The target was an FHA domain-containing protein from Chloroflexota, possibly a single domain of it.

Target sequence: MKSKGKLAIHINNFGGATFVVTAPDVEGRIIGRSGNQDGFMPDIDLNDYGAREAGVSRRHAVLVNYGGDVHIIDLDSVNGTFINGERLMPNQPYRFDQGDQISIGNLVLQIEPLAEK

Starting nanobody (residues numbered sequentially): QVQLQESGGGLVQAGGSLRLSCAASGTLVSNNNMGWYRQAPGKQREWVAGIFILGFVNYADFVKGRFTISRDNAKNTVFLQMNSLKPEDTAVYYCNRLEADFNIDLQPWGKGTQVTVSS

Computed backbone of the complex, before any changes:
Amino acid sequence: MKSKGKLAIHINNFGGATFVVTAPDVEGRIIGRSGNQDGFMPDIDLNDYGAREAGVSRRHAVLVNYGGDVHIIDLDSVNGTFINGERLMPNQPYRFDQGDQISIGNLVLQIEPLAEK
Amino acid sequence: QVQLQESGGGLVQAGGSLRLSCAASGTLVSNNNMGWYRQAPGKQREWVAGIFILGFVNYADFVKGRFTISRDNAKNTVFLQMNSLKPEDTAVYYCNRLEADFNIDLQPWGKGTQVTVSS
């Protein structure tokens, strides 16, 4: 999917909560869970959705603009990032499309573009 | 062993600019996610900015639009360009590698570089 406009991130667990973030450009969108050690706040903070229990790292994965398309990179997370059940190599970009299931540890997300302006 | 040497700090008036450098040895900045942290007196060390292996970046909200992280892989060096400085930016600034579950107390820190912003 093209990395422009805004993205909707749906958490398939816990009744289908949704985040909206600006699509990545030079700045990536970090997926993870917040903690209190260093003031770090991910752009997609899974803390309220059982992230610790589901094995989500603080800096787990990042959405990036790679070649004009949205890619996901696992940030060498403890429990891994998966696309449709296939584990990603750390620190390598993987393209994905609307409808793909993205697992952050044991939490499952789906990501889709919102209407471009 | 990993060694990090921060430099470029100093005294500057509010609204001014500074450029910090972090020279690394014992590791390649090109092979790591790298970041800047800061610590003011009596406060916890806090994350400021990150640059990731493929060159994308991420910033703490309190510095967005004012600070820019970059690196020069040939010099094995990470930079932090700080513009529109405020007295609240007064701190010792440190660089380090970023890890998924970074433990601030267990990392090999450099000496840092002092940034002092006067009103």

Structures and outcomes alike were computed rather than measured, with each ranking reflecting how a prediction model judged the candidate's interface.

The first candidate, N33Y+F56Q+D101Q, ranked far worse than the starting design and could not be placed reliably on the target. In CDR1, Asn33 had only grazed target Leu75 and Asn91. In CDR2, Phe56 had rested on the target's strand residues Val62, Val64 and Ile73, and in CDR3, Asp101 had formed a salt bridge with target Arg33. Glutamine suited neither role chemically, although no single change could be blamed.

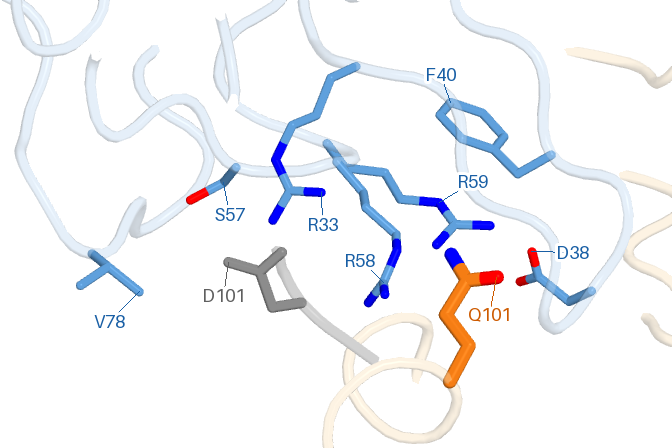
D101Q laid onto the parent's pose near target Arg33, Ser57 and Arg58, with the old side chain gray, the new one orange and target residues blue. Only one of the repeated predictions is pictured each time, with dashes for its possible hydrogen bonds; the discussion ignores those that don't recur across predictions.

Y59K+D101Q+F102K also ranked far worse, and its position on the target was uncertain. The binder's Tyr59 (CDR2) had lain against target Glu27, while Phe102 (CDR3) had brushed a patch including target Arg58 and Arg59. Removing an acid and adding lysine beside these arginines may have been electrostatically unfavorable.

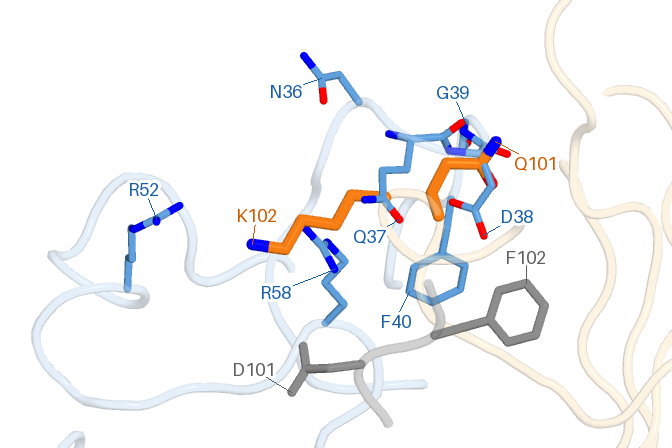
D101Q and F102K laid onto the parent's pose near target Gln37, Asp38 and Arg58.

E99T alone ranked far worse, leaving no dependable model of the complex. Glu99 in CDR3 had made only marginal contact with target Arg59, too little to explain the loss. Its charge or its influence on the loop's shape may have mattered.

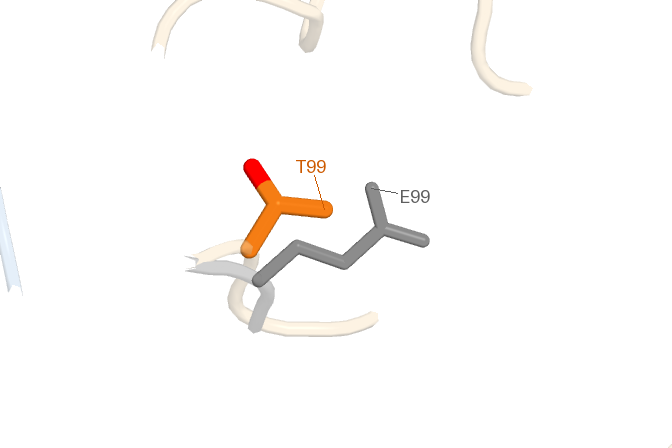
E99T, with no target residue close enough to be drawn.

With F52L+I53T+N58D, all in CDR2, the ranking was far worse and the binding mode unresolved. Phe52 had contacted target Ile30 and Leu75, and Ile53 had met target Asn91. Asn58 had touched target Ile30 and hydrogen-bonded to Asp43 and the Gly28 backbone. Aspartate there would face another acid without a donor group, one possible cause.

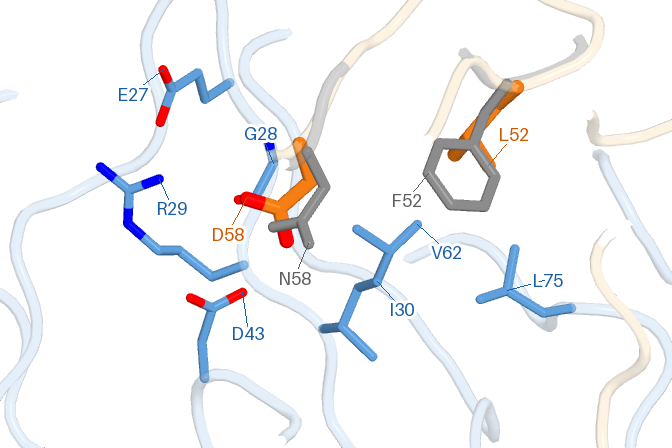
N58D and F52L near target Gly28, Ile30, Asp43 and Leu75.

N58F+A100S+N103L ranked far worse too, with no trustworthy placement. Phenylalanine could not supply the side-chain hydrogen bonds of Asn58. In CDR3, Ala100 had paired backbone to backbone with target Arg59, and Asn103 had scarcely reached target Gln37. The effects of these changes could not be separated.

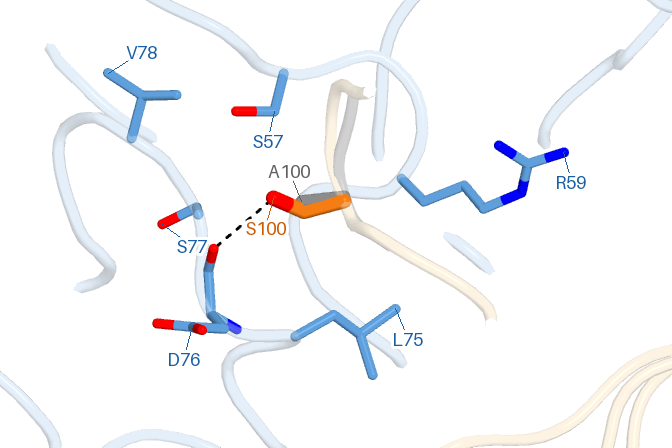
A100S near target Ser57, Arg59 and Leu75.

N33D+Y59F+D101E ranked better and became the parent. The longer Glu101 kept the salt bridge to target Arg33 and the hydrogen bond to the Arg58 backbone, while leaning on Arg58 instead of Ser57. Phe59 preserved the contacts with target Glu27, suggesting that the tyrosine hydroxyl was dispensable, and Asp33 made no persistent contact. Elsewhere, the binder's Phe56 gained target Gly28 and Ile30, while Phe52 lost Leu75. The gain could not be assigned to one change.

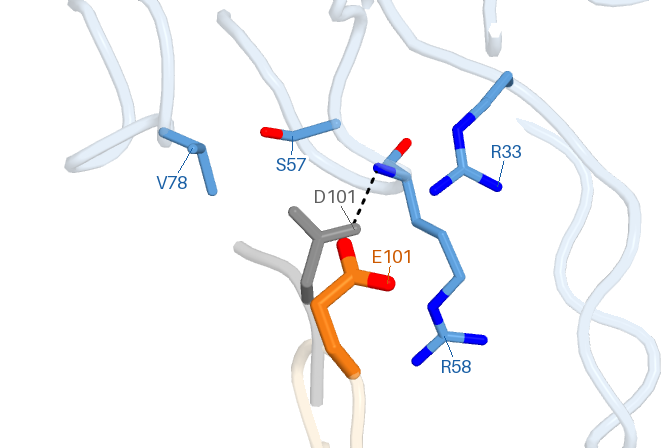
D101E near target Arg33, Ser57 and Arg58.

Against this new parent, F56N+F59K+N103Y ranked far worse and yielded no reliable complex. Phe56 had covered target Gly28, Ile30, Val62, Val64 and Leu75, a greasy surface poorly matched to a small amide. Position 59 also lost its ring beside target Glu27, whereas Asn103 had had no lasting contact to lose.

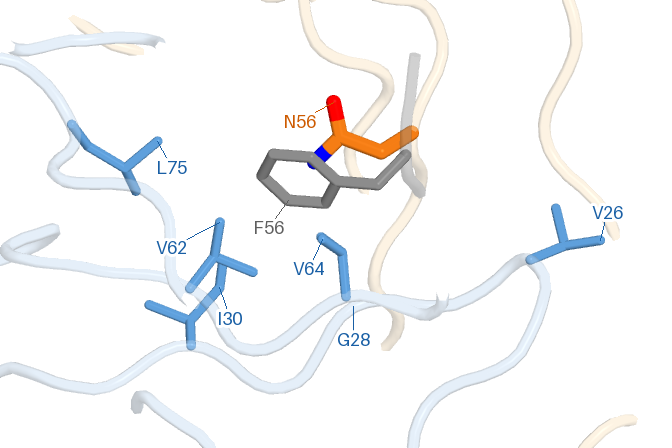
F56N laid onto the parent's pose near target Ile30, Val62, Val64 and Leu75.

The ranking was far worse for N58H+E101Q+I104Y, although a pose was still predicted. His58 touched target Ile30 and Phe40 but lacked the asparagine's hydrogen bonds to Gly28 and Asp43. Gln101 met target Val78 and gave up Arg33 and Arg58. In CDR3, Tyr104 did not maintain the isoleucine's contacts with target Gln37 and Asp38. Lost polar pairing plausibly contributed, since each candidate with glutamine at 101 had fared badly.

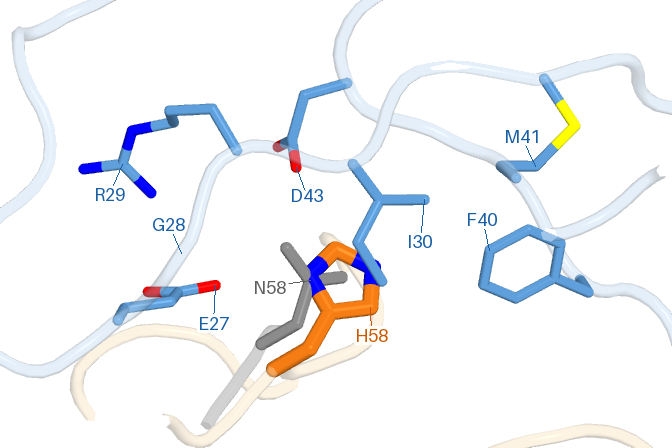
N58H near target Gly28, Ile30, Phe40 and Asp43.

F102I ranked about the same as the parent and was not adopted. Neither side chain engaged the target consistently, so this CDR3 position appeared not to need an aromatic ring.

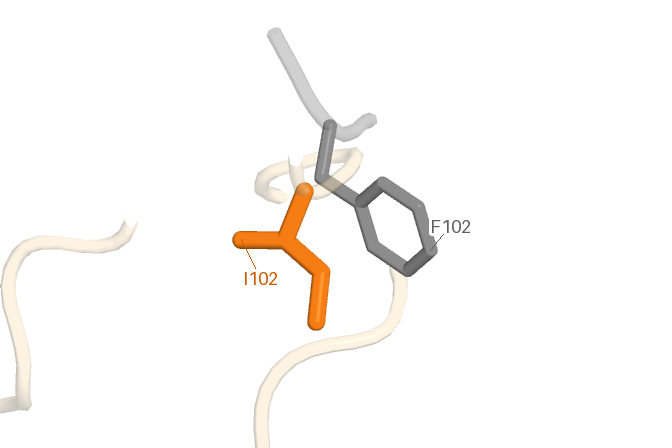
F102I, with no target residue near enough to be drawn.

F52L+L54K+L98F ranked far worse, with no settled orientation on the target. In the parent, Phe52 had contacted target Ile30, Leu54 (CDR2) had met target Asn91, and Leu98 (CDR3) had skimmed target Arg59. A new charge at 54 or extra bulk at 98 might have been disruptive, but neither was tested alone.

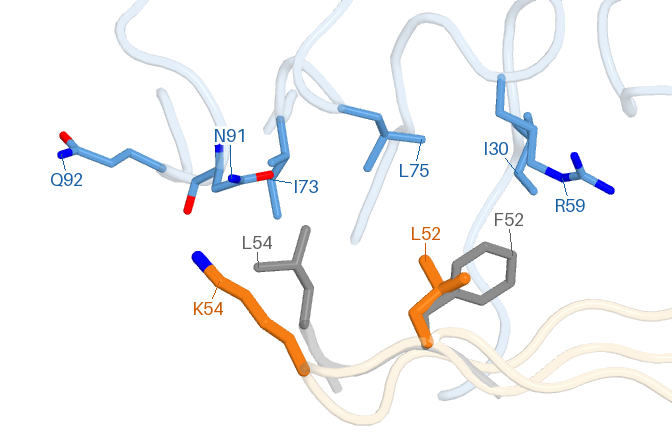
F52L and L54K laid onto the parent's pose near target Ile30, Leu75 and Asn91.

On its own, F52L ranked better and was carried forward. Leu52 lay against target Val62 and Leu75 rather than Ile30, and the pose shifted. The binder's Asp33 now formed a salt bridge with target Arg59 and Ile53 regained target Asn91, although some contacts lapsed, including that of framework Tyr37 with target Asp38. The smaller, branched side chain may have let the nanobody settle more favorably. The earlier losses involving F52L therefore probably arose from the accompanying changes or their combination.

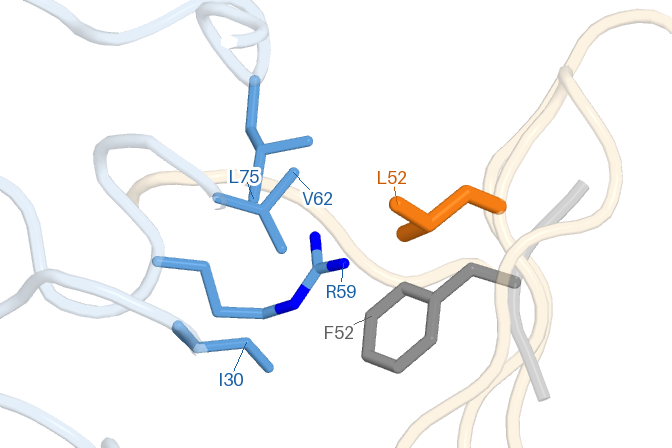
F52L near target Ile30, Arg59, Val62 and Leu75.

I53K+L54V+E101D ranked worse than the Leu52 parent. Lys53 still met target Asn91, but the shorter Val54 lost target Pro93 and only grazed Ile73 and Asn91. Asp101 retained the salt bridge to target Arg33 and returned to Ser57, while the binder's Asp33 lost its close packing with target Arg59. Reduced packing was a plausible cause, and the intact bridge may have limited the damage.

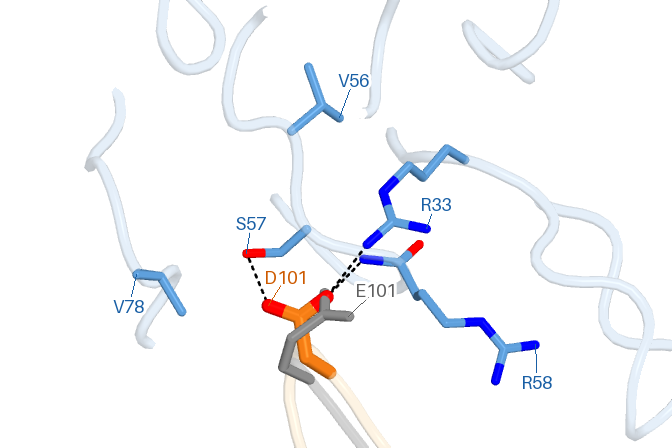
E101D near target Arg33, Ser57 and Arg58.

A better ranking followed F56W+F102I+L106A, which became the parent. Trp56 kept the phenylalanine's contacts with target Val64 and Ile73, extended to Val26, Asn65 and Tyr66, and hydrogen-bonded to the Asn65 backbone. The binder's Val57 added backbone pairing with target Val26, while Phe59 stopped packing against Glu27. In CDR3, Ile102 remained peripheral, and position 106 had no stable contact before or after. The larger ring with its NH donor was the likeliest source of the gain, though it was not isolated.

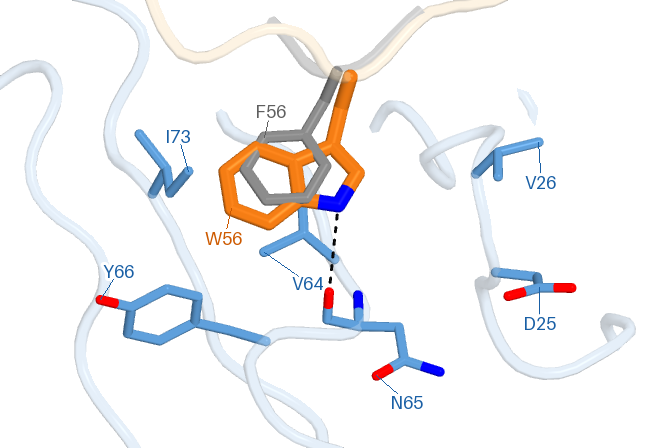
F56W near target Val26, Val64, Asn65, Tyr66 and Ile73.

I104R ranked far worse, and the complex could no longer be modelled with confidence. Ile104 had only lightly touched target Gln37 and Asp38, so direct contacts did not explain the result. Because tyrosine here had also been part of a poorly ranked candidate, isoleucine may have helped to shape CDR3.

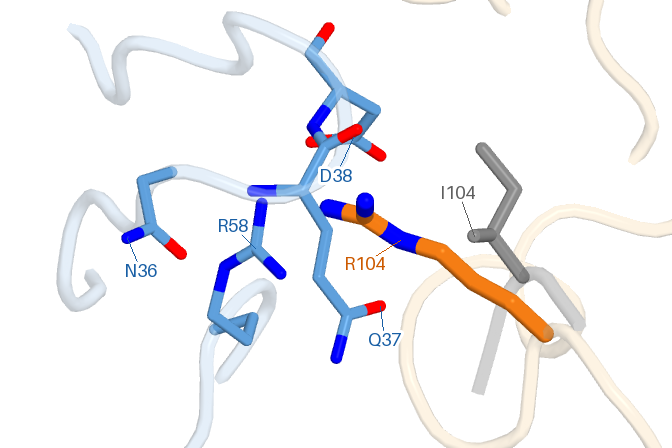
I104R laid onto the parent's pose near target Gln37, Asp38 and Arg58.

D33Y likewise ranked far worse, without a credible pose. Asp33 had lain against target Arg59 and paired with its charge, whereas tyrosine was neutral and much larger. The starting design had accommodated neutral asparagine here, so crowding may have mattered as well as the lost salt bridge.

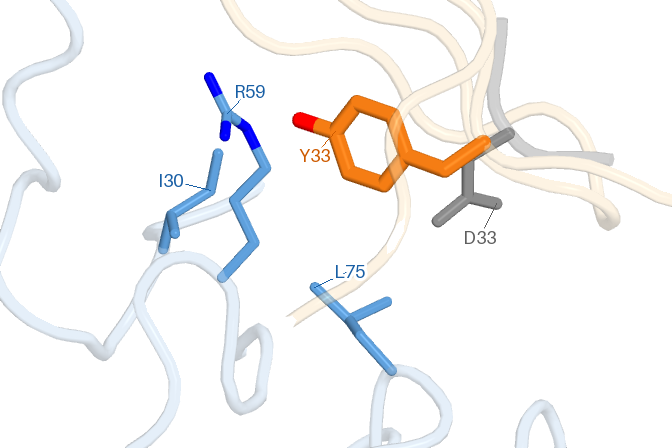
D33Y near target Ile30, Arg59 and Leu75.

For V57Y+N58W+N103L, the ranking was far worse and the placement unreliable. Val57 in CDR2 had paired through its backbone with target Val26 and Gly28, Asn58 had rested on target Ile30, and Asn103 had been marginal at target Gln37. Adjacent large rings could have disturbed the close backbone pairing.

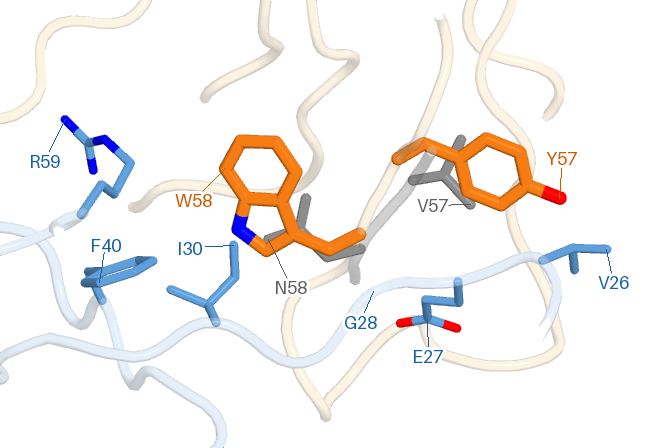
N58W and V57Y near target Val26, Gly28 and Ile30.

V57T+F59G+A100F ranked far worse and gave no well-defined complex. Each replaced residue had bonded through its backbone, Val57 to target Val26 and Gly28, Phe59 to Glu27, and Ala100 to Arg58 and Arg59. Such bonds depend on local shape, which a flexible glycine or a bulky phenylalanine could have altered.

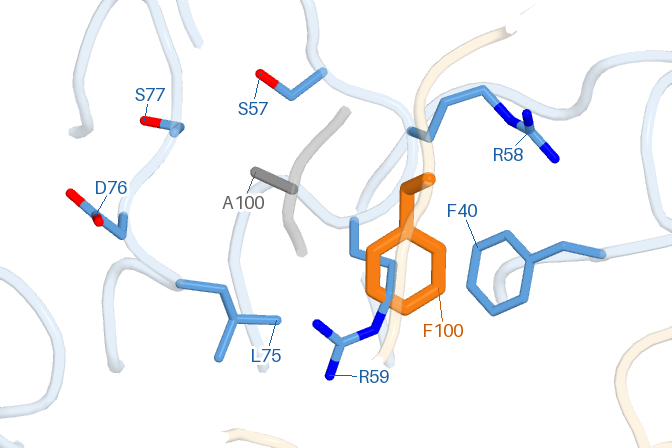
A100F laid onto the parent's pose near target Ser57, Arg58 and Arg59.

The best design overall carried N33D+F52L+F56W+Y59F+D101E+F102I+L106A. It ranked far better than the starting nanobody, and its interface was predicted with confidence.

Final sequence: QVQLQESGGGLVQAGGSLRLSCAASGTLVSNNDMGWYRQAPGKQREWVAGILILGWVNFADFVKGRFTISRDNAKNTVFLQMNSLKPEDTAVYYCNRLEAEINIDAQPWGKGTQVTVSS

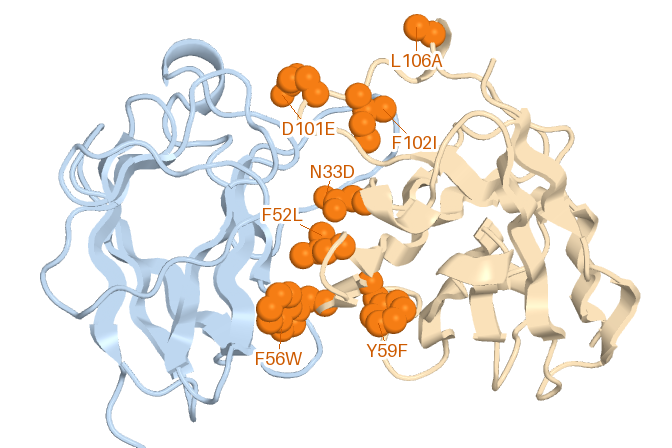
The final complex, with the target pale blue, the binder pale orange and side chains that differ from the start shown as orange spheres.

The predictions favored a binder that covered the target's hydrophobic strands with CDR2 and met its loop arginines with acids. On the strands, they favored leucine at binder position 52 against target Val62 and Leu75, and a large aromatic at 56, with tryptophan spanning Val64 to Tyr66 and Ile73. The binder's Ile53 and Leu54 extended this surface to target Asn91 and Pro93. The preferred acids were Asp33 facing target Arg59 and Glu101 facing target Arg33.

The modelled interface also relied on backbone hydrogen bonds, from binder Val57 and Phe59 to target residues 26 to 28, and from Leu98 and Ala100 to the target's Arg58–Arg59 segment. In the framework, Tyr37, Gln44 and Trp47 held the target loop from Asn36 to Phe40, and Lys64 paired with target Glu27.

The clearest changes to avoid, each tested singly, were tyrosine at binder position 33, threonine at 99 and arginine at 104, the latter two despite little direct contact. With less certainty, because they came in combinations, the predictions also disfavored polar residues at 56, a neutral residue at 101, loss of the ring at 59, and replacement of Asn58 or the small Ala100.